How does a small helical protein grip a surface that is greasy in one place and positively charged right beside it? That was the problem posed by a TfoX C-terminal domain-containing protein from Rhodobacterales, whose site mixed isoleucine, valine and tryptophan with histidine, arginine and lysine. Covering nonpolar groups generally pays, but polar groups stripped of water need new partners.

The target sequence: MDNDSPLSALRNLGPAMEQAFARVGIETVGELRDLGTDAAYARLLQNGSRPHFIAFYVIEMALQGRPWNDCKGDEKAALRVRFDTLKSRNTDPDTDAFEAMMNAIGVIER

The starting design, a 66-residue minibinder with three helices: SRMEARIFQRLPEFSEKQIDKGRPNEEEADAFMEQFLERVRDYDWEKQSPEIERLLDEYMDDFENQ

Backbone model:
Amino acid sequence: MDNDSPLSALRNLGPAMEQAFARVGIETVGELRDLGTDAAYARLLQNGSRPHFIAFYVIEMALQGRPWNDCKGDEKAALRVRFDTLKSRNTDPDTDAFEAMMNAIGVIER
Amino acid sequence: SRMEARIFQRLPEFSEKQIDKGRPNEEEADAFMEQFLERVRDYDWEKQSPEIERLLDEYMDDFENQ
């Protein structure tokens, strides 16, 4: 899988996910790999995507090159913890605290 | 695969539509998606694409008519 490939070249991902990621500046397999699932999914949540655990873990499985249905048992439970943490930080009533953190690292203008 | 990409597009889209209509909350929508995926987990998605699509249509219809 070439780093310049579109995201739909990854298994589990298609044009809708491609478009969602493009809206947050992630357009290639290499870009998604460099960020990792947690950072990439956090951007989707910040851009108004509703949290769906299934979307989160299929992205992770896609980056690992594994079929979605390998995600089970203790591995799935660990991914659920990661997802719940992202959900809490990105859709929590403390959204202003999150925006302040993003400003501090220079992602958005002050 | 193409079938995986299509299902993982359709499920969240359906869930979002139901939430926008004021139907079940996010947790109920996630449970619906998980139930469908568990139903088809052991299907051969390359050979059974028409069956999986028909099941999804039936699940969505049943959900909407409750």

Every structure and binding effect here was inferred by computation, and none was observed in an experiment. Each trial made substitutions in the incumbent, the best binder up to that point.

## Trial 1: F8N/D30A/E34F

Binder F8, on the first helix, lay against target N12, I54, V58 and W68. On the second helix, D30 grazed target H52 and F53, while E34 touched target I54 and formed a salt bridge with K76. With F8N/D30A/E34F, predicted binding was weaker, and the variant could not be placed reliably. Losing either the ring or the salt bridge could have been responsible.

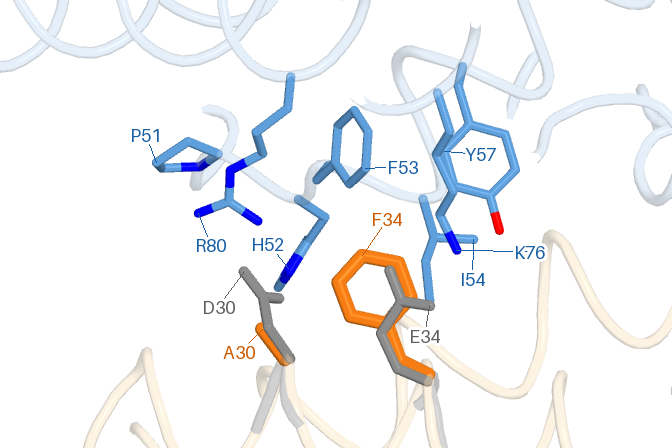
E34F and D30A, overlaid on the earlier pose near target H52, F53, I54 and K76, with old side chains gray, new ones orange and target residues blue. Throughout, dashed lines are the polar contacts of just the one model drawn; the text goes by what most predictions agree on, which may be fewer bonds.

## Trial 2: F8V

F8V changed only the ring that met target N12, I54, V58 and W68. The calculation disfavored it and gave no trustworthy pose. Valine is hydrophobic too, so the likely problem was reach: it is too short to span the same patch.

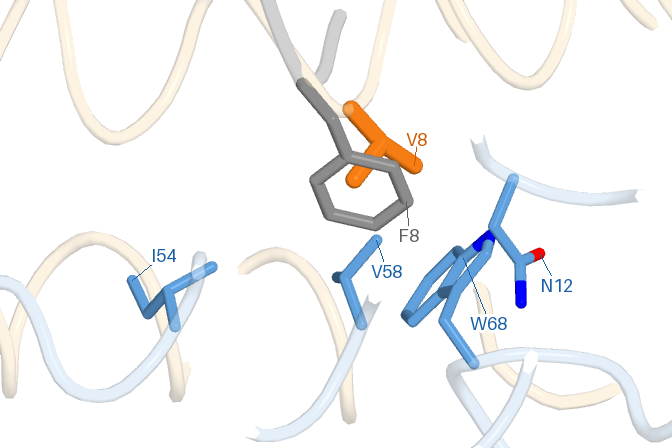
F8V among target N12, I54, V58 and W68.

## Trial 3: F8I/R41T/W45R

F8I/R41T/W45R replaced three binder residues that all touched target W68: the same phenylalanine, R41 in a loop, and W45 on the third helix. R41 also hydrogen-bonded to target N69. The set was predicted to be deleterious. No dependable pose emerged, though stripping so much cover from W68 was a plausible cause.

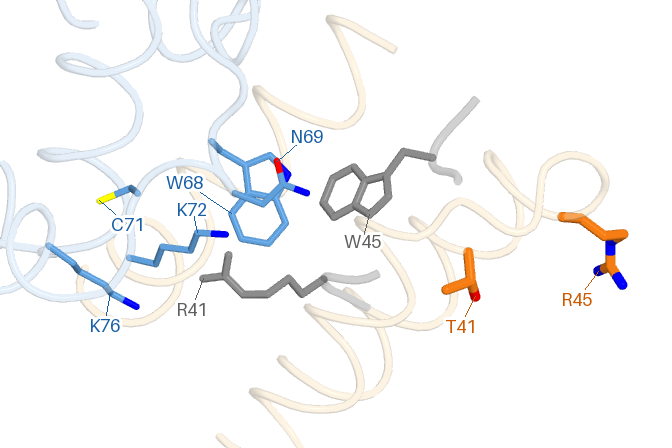
R41T and W45R, overlaid on the earlier pose near target W68, N69 and K76.

## Trial 4: E16D

Farther along the first helix, binder E16 formed a salt bridge with target R50 and a hydrogen bond with H52. E16D shortened it by one methylene. This was predicted to boost binding, and the variant became the incumbent. Aspartate kept both interactions, while binder E26 lost its contact with target P51. The contacts did not explain the gain, although a shorter side chain may surrender less freedom on binding.

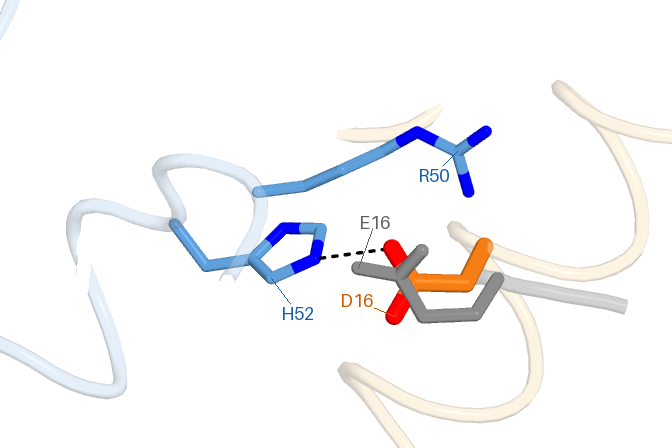
E16D beside target R50 and H52.

## Trial 5: R6Y/F8D/E58D

In R6Y/F8D/E58D, only F8 had been in steady contact with the target, at the patch around I54 and W68. Predicted binding was far weaker, with no reliable placement. Putting a carboxylate against nonpolar side chains was the likeliest cost, though it was not tested alone.

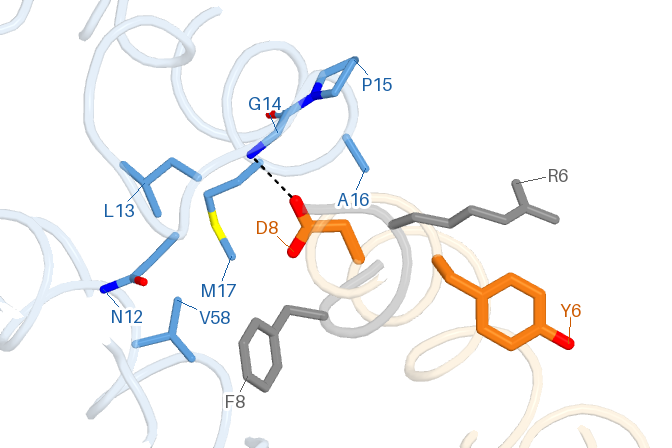
F8D and R6Y near target N12, A16, M17 and V58.

## Trial 6: S15L/D30Q/M33F

Binder S15 and D30 only brushed target H52, and M33, on the second helix, rested on target I54. S15L/D30Q/M33F was predicted to diminish binding. Yet L15 and Q30 both leaned on H52, Q30 hydrogen-bonded to it and to the target's P51 backbone, and binder E34 gained a hydrogen bond to target Y57. F33, however, scarcely reached I54. Perhaps that loss outweighed the additions; extra contacts were no guarantee of a better design.

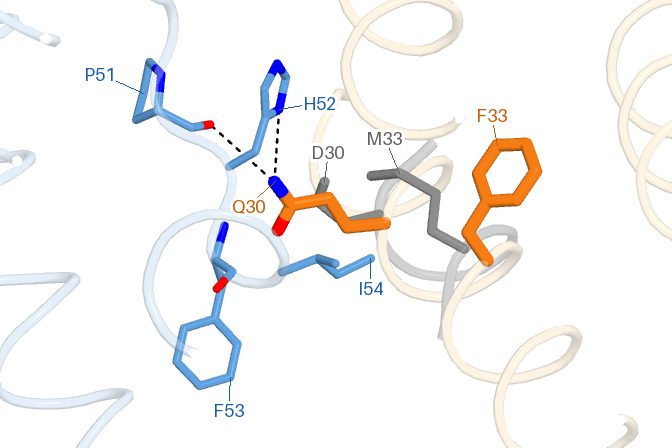
D30Q and M33F beside target P51, H52, F53 and I54.

## Trial 7: D16Y

D16Y put an aromatic ring where the binder's aspartate had bridged target R50 and H52. The calculation strongly disfavored it. Tyrosine lay against R50 and hydrogen-bonded to its backbone, but the salt bridge and the bond to H52 disappeared, and binder I19 came away from R50. The ring apparently could not replace that two-sided polar grip.

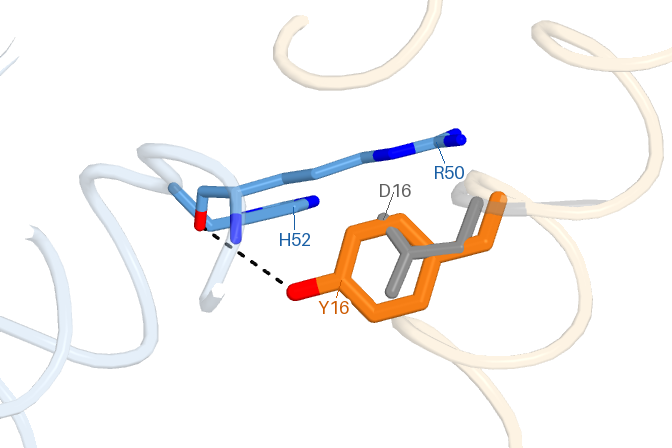
D16Y beside target R50 and H52.

## Trial 8: E4H/A5S/E26K

Binder E4 paired with target R11 and touched W68, A5 skimmed the target loop from N12 to G14, and binder E26 paired with target K87. After E4H/A5S/E26K, predicted binding was much weaker and the pose uncertain. Removing two acids that faced basic residues, and reversing the charge of one, probably spoiled the electrostatic match.

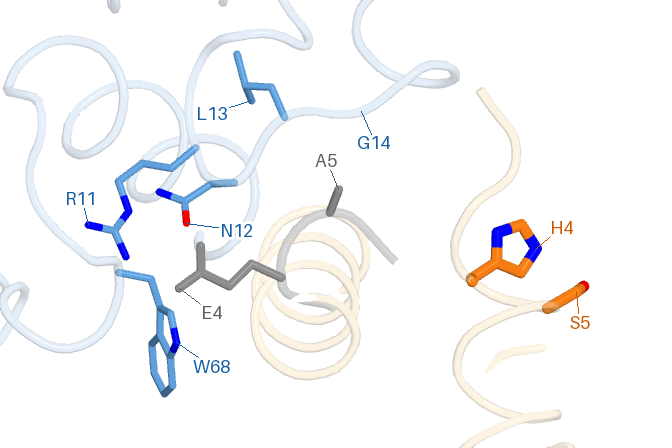
E4H and A5S, overlaid on the earlier pose near target R11, N12, L13, G14 and W68.

## Trial 9: D16E/E34D/W45S

D16E/E34D/W45S lengthened the acid facing target R50 and H52, shortened the one facing I54 and K76, and removed a ring from beside target W68. It was predicted to be highly deleterious, and no convincing pose resulted. Every charge was preserved, which pointed to geometry or lost packing. D16E also undid an earlier gain, but the blame could not be apportioned.

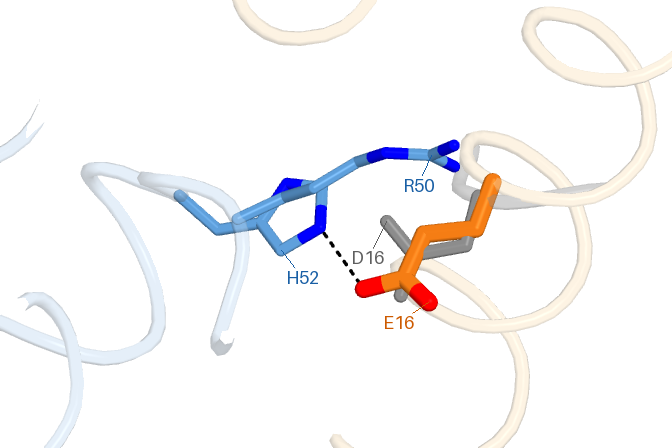
D16E beside target R50 and H52.

## Trial 10: P12M/M33Q

Binder P12 sat within the first helix against target H52, while M33 touched target I54. P12M/M33Q was predicted to boost binding greatly, and both substitutions were carried forward. M12 reached target H52, I54 and A55; Q33 stayed on I54 and added a hydrogen bond to H52. Elsewhere, binder D30 gained a bond to the target's F53 backbone, though binder E4 lost its salt bridge.

Proline lacks the backbone hydrogen that a helix uses for bonding, so replacing it may have steadied the helix as well as improving packing. Neither substitution was tested separately.

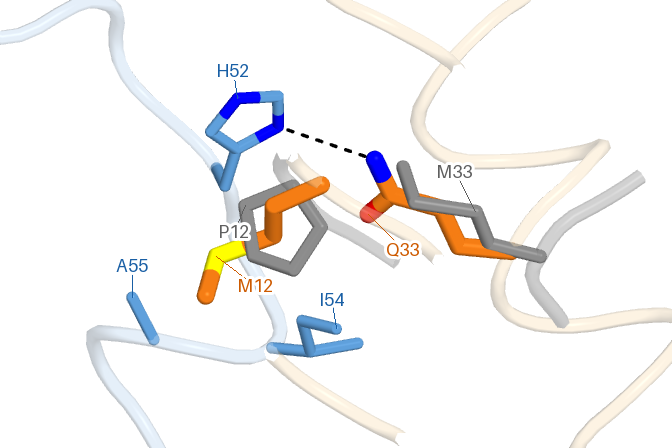
P12M and M33Q around target H52, I54 and A55.

## Trial 11: D16Y

D16Y was tried again on the new incumbent, whose aspartate still engaged target R50 and H52. Predicted binding was far weaker. Tyrosine merely rested on R50, and binder M12 slipped off target I54 and A55, suggesting that the disturbance spread along the helix.

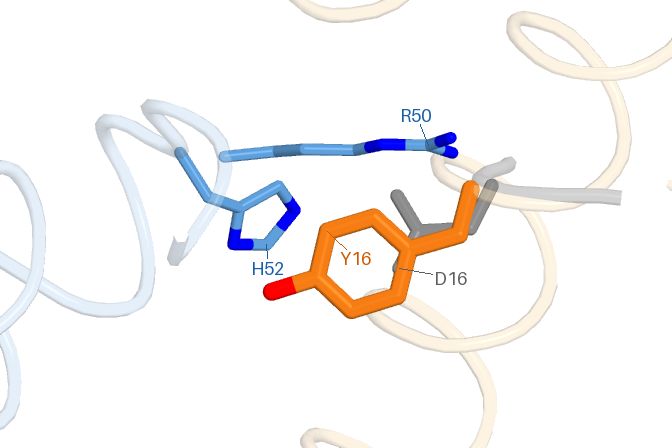
D16Y with target R50 and H52.

## Trial 12: Q9L

Binder Q9, on the first helix, lay against target A16. Q9L was predicted to be roughly neutral, and the incumbent kept its glutamine. Leucine made the same contact, so this small alanine surface seemed to offer little reward for extra hydrophobicity.

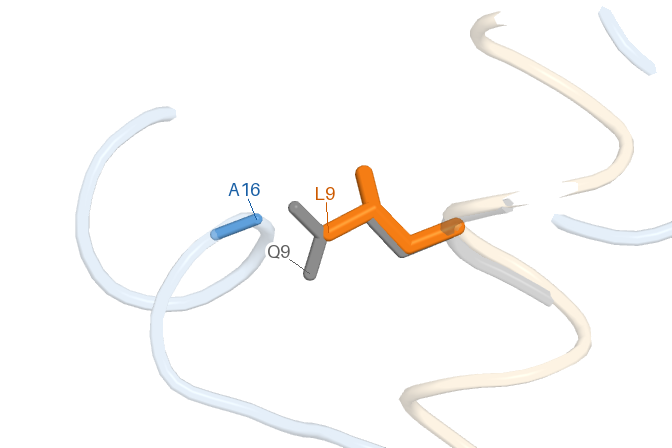
Q9L beside target A16.

## Trial 13: D16T

D16T exchanged the aspartate at target R50 and H52 for a small, branched alcohol. It was predicted to diminish binding sharply. Threonine kept the hydrogen bond to H52 and still touched R50, but made no polar bond to it. Binder L11 gained contact with target I54, while binder D30 lost its backbone partner, target F53. Bonding to the histidine alone was apparently insufficient, and threonine's poor fit to helices may have added to the cost.

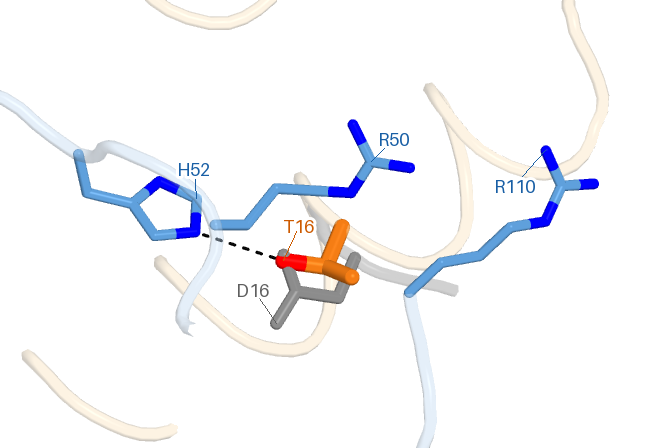
D16T near target R50, H52 and R110.

## Trial 14: K17R/W45F/D61E

Of the binder residues changed in K17R/W45F/D61E, W45 touched target W68, and the other two had no lasting target contact. The calculation favored the set, which became the incumbent. F45 still met W68, R17 and E61 remained off the interface, and binder R41 lost its contact with W68. Nothing in those contacts accounted for the improvement.

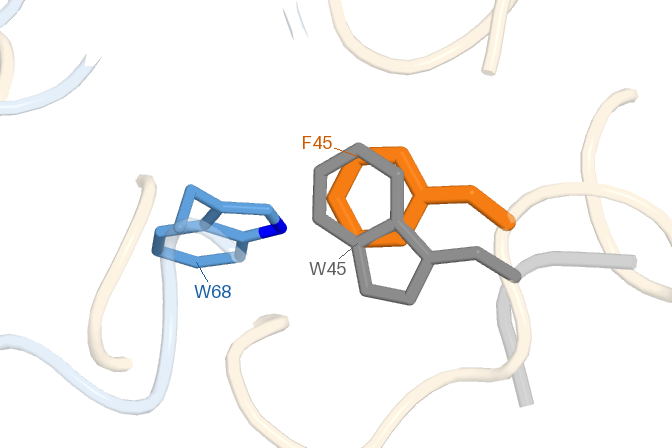
W45F beside target W68.

## Trial 15: F8D/D16N/R41K

F8D/D16N/R41K altered the ring on the target's hydrophobic patch, the acid at target R50 and H52, and the loop arginine that bonded to the backbone of target N69 and C71. Predicted binding was much weaker, and the binder found no well-defined position. Given the earlier variants at position 8, F8D was the leading suspect, but the three effects could not be separated.

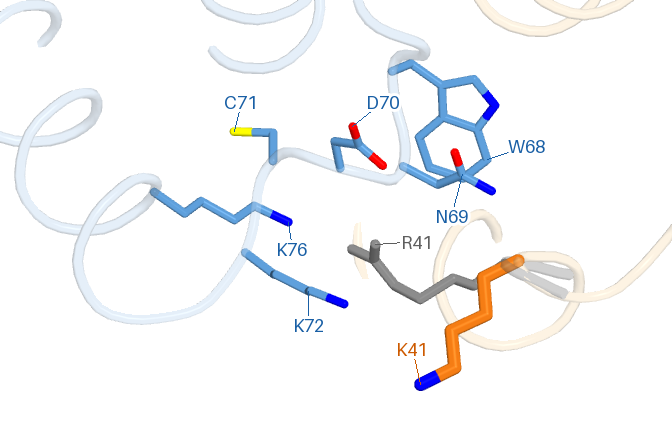
R41K, overlaid on the earlier pose near target N69, C71 and K76.

## Trial 16: D30E/R41N

Binder D30 touched target F53, hydrogen-bonded to its backbone and paired with R80; binder R41 held target N69 and C71. D30E/R41N was disfavored by the calculation. E30 retained only the salt bridge, and N41 only a backbone hydrogen bond to N69. Binder E34 also lost its hold on target Y57. The exact reach of these side chains probably mattered, at one position or both.

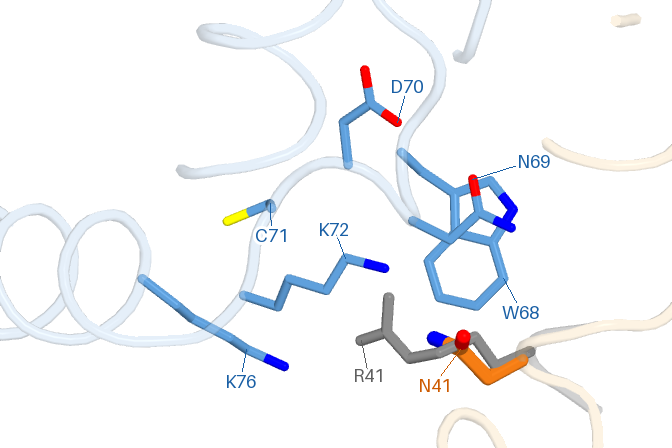
R41N near target W68, N69, C71 and K76.

## Trial 17: F8D/M12L/D30V

Binder F8 covered target N12, I54, V58 and W68, binder M12 met H52, I54 and A55, and binder D30 engaged F53 and R80. F8D/M12L/D30V was predicted to be strongly deleterious and yielded no credible pose. A charge now faced the nonpolar patch while a nonpolar residue replaced a salt bridge, and either mismatch could have contributed.

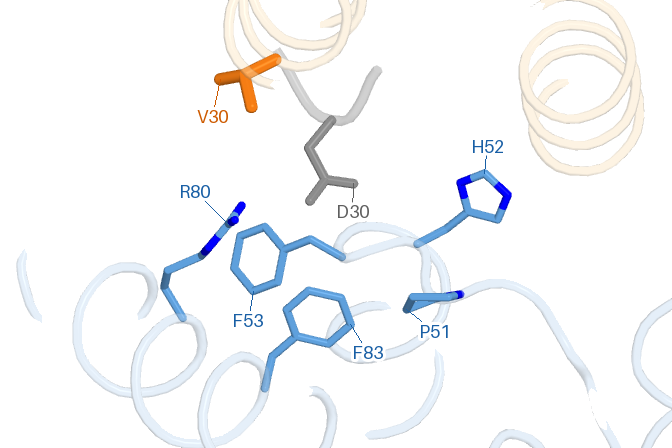
D30V, overlaid on the earlier pose near target H52, F53 and R80.

## Trial 18: M12L/L37S/F45W

M12L/L37S/F45W changed three nonpolar binder residues: M12 at target H52, I54 and A55, L37 on the second helix at target I54 and W68, and F45, also at W68. Predicted binding was stronger, and this variant took over as incumbent.

L12 touched only H52, but S37 hydrogen-bonded to target Y57 and K76. The restored W45 spread across target P67, W68 and N69, hydrogen-bonding to the last. Binder E4 regained its salt bridge with target R11, while binder D30 left target F53. New polar bonds and broader tryptophan contact may have outweighed the lost packing, though no single substitution could claim the credit.

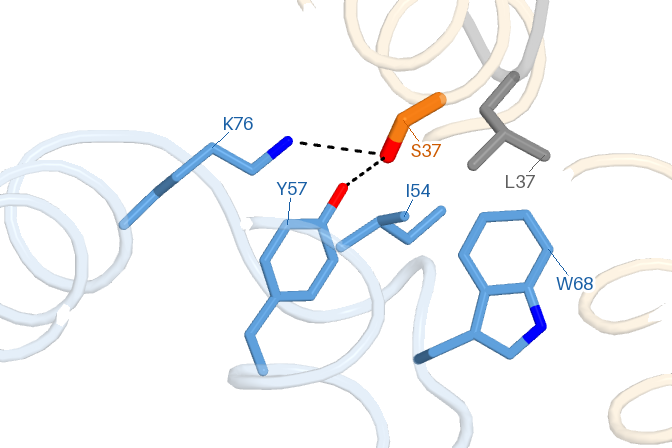
L37S among target I54, Y57, W68 and K76.

## Trial 19: D16N

D16N kept the shape but removed the charge of the binder residue joining target R50 and H52. Predicted binding was essentially unchanged, so the incumbent stayed. Asparagine hydrogen-bonded to both partners. Set beside threonine, tyrosine and glutamate, this suggested that a short side chain bonding to both residues mattered more than the charge itself.

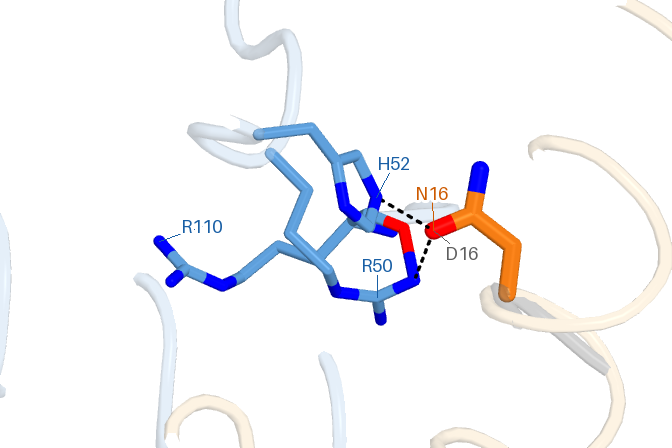
D16N near target R50, H52 and R110, with the old binder overlaid on the new pose.

## The final design and the target's preferences

The best design overall came from trial 18, with predicted binding far stronger than the start's and a confidently modelled interface. Its net substitutions were P12L/E16D/K17R/M33Q/L37S/D61E.

Its sequence: SRMEARIFQRLLEFSDRQIDKGRPNEEEADAFQEQFSERVRDYDWEKQSPEIERLLDEYMEDFENQ

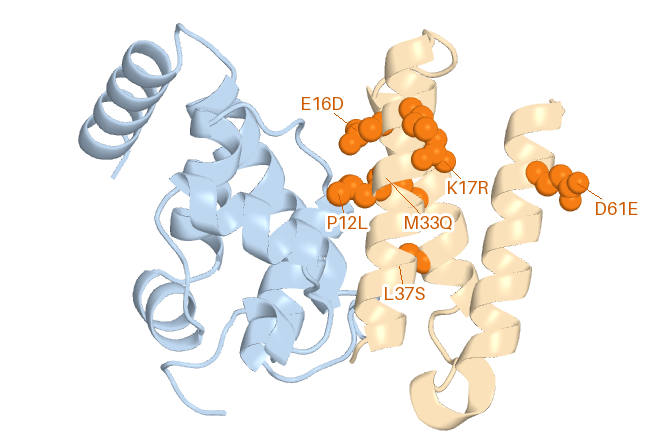
The final complex, with the target pale blue, the binder pale orange and side chains that differ from the start as orange spheres.

So what did this target want? The predictions favored phenylalanine at binder position 8, over target I54, V58 and W68, and a short polar residue at 16, aspartate or asparagine, bonding to both R50 and H52. They also favored, always in combination with other substitutions, methionine or leucine at 12 and glutamine at 33 beside target H52, and serine at 37 facing Y57 and K76. Every incumbent had an aromatic ring at 45 against target W68 and arginine at 41. Around these, the final binder's acids E4, D20, E26, D30 and E34 met target R11, R50, K87, R80 and K76, respectively.

The calculation disfavored every variant that gave up the ring at 8, as well as tyrosine or threonine at 16, and combinations that removed the surrounding acids or replaced R41 or the aromatic side chain at 45 with a nonaromatic one. It favored a binder that covered the greasy patch with aromatic rings and offered the neighboring polar residues partners of suitable length.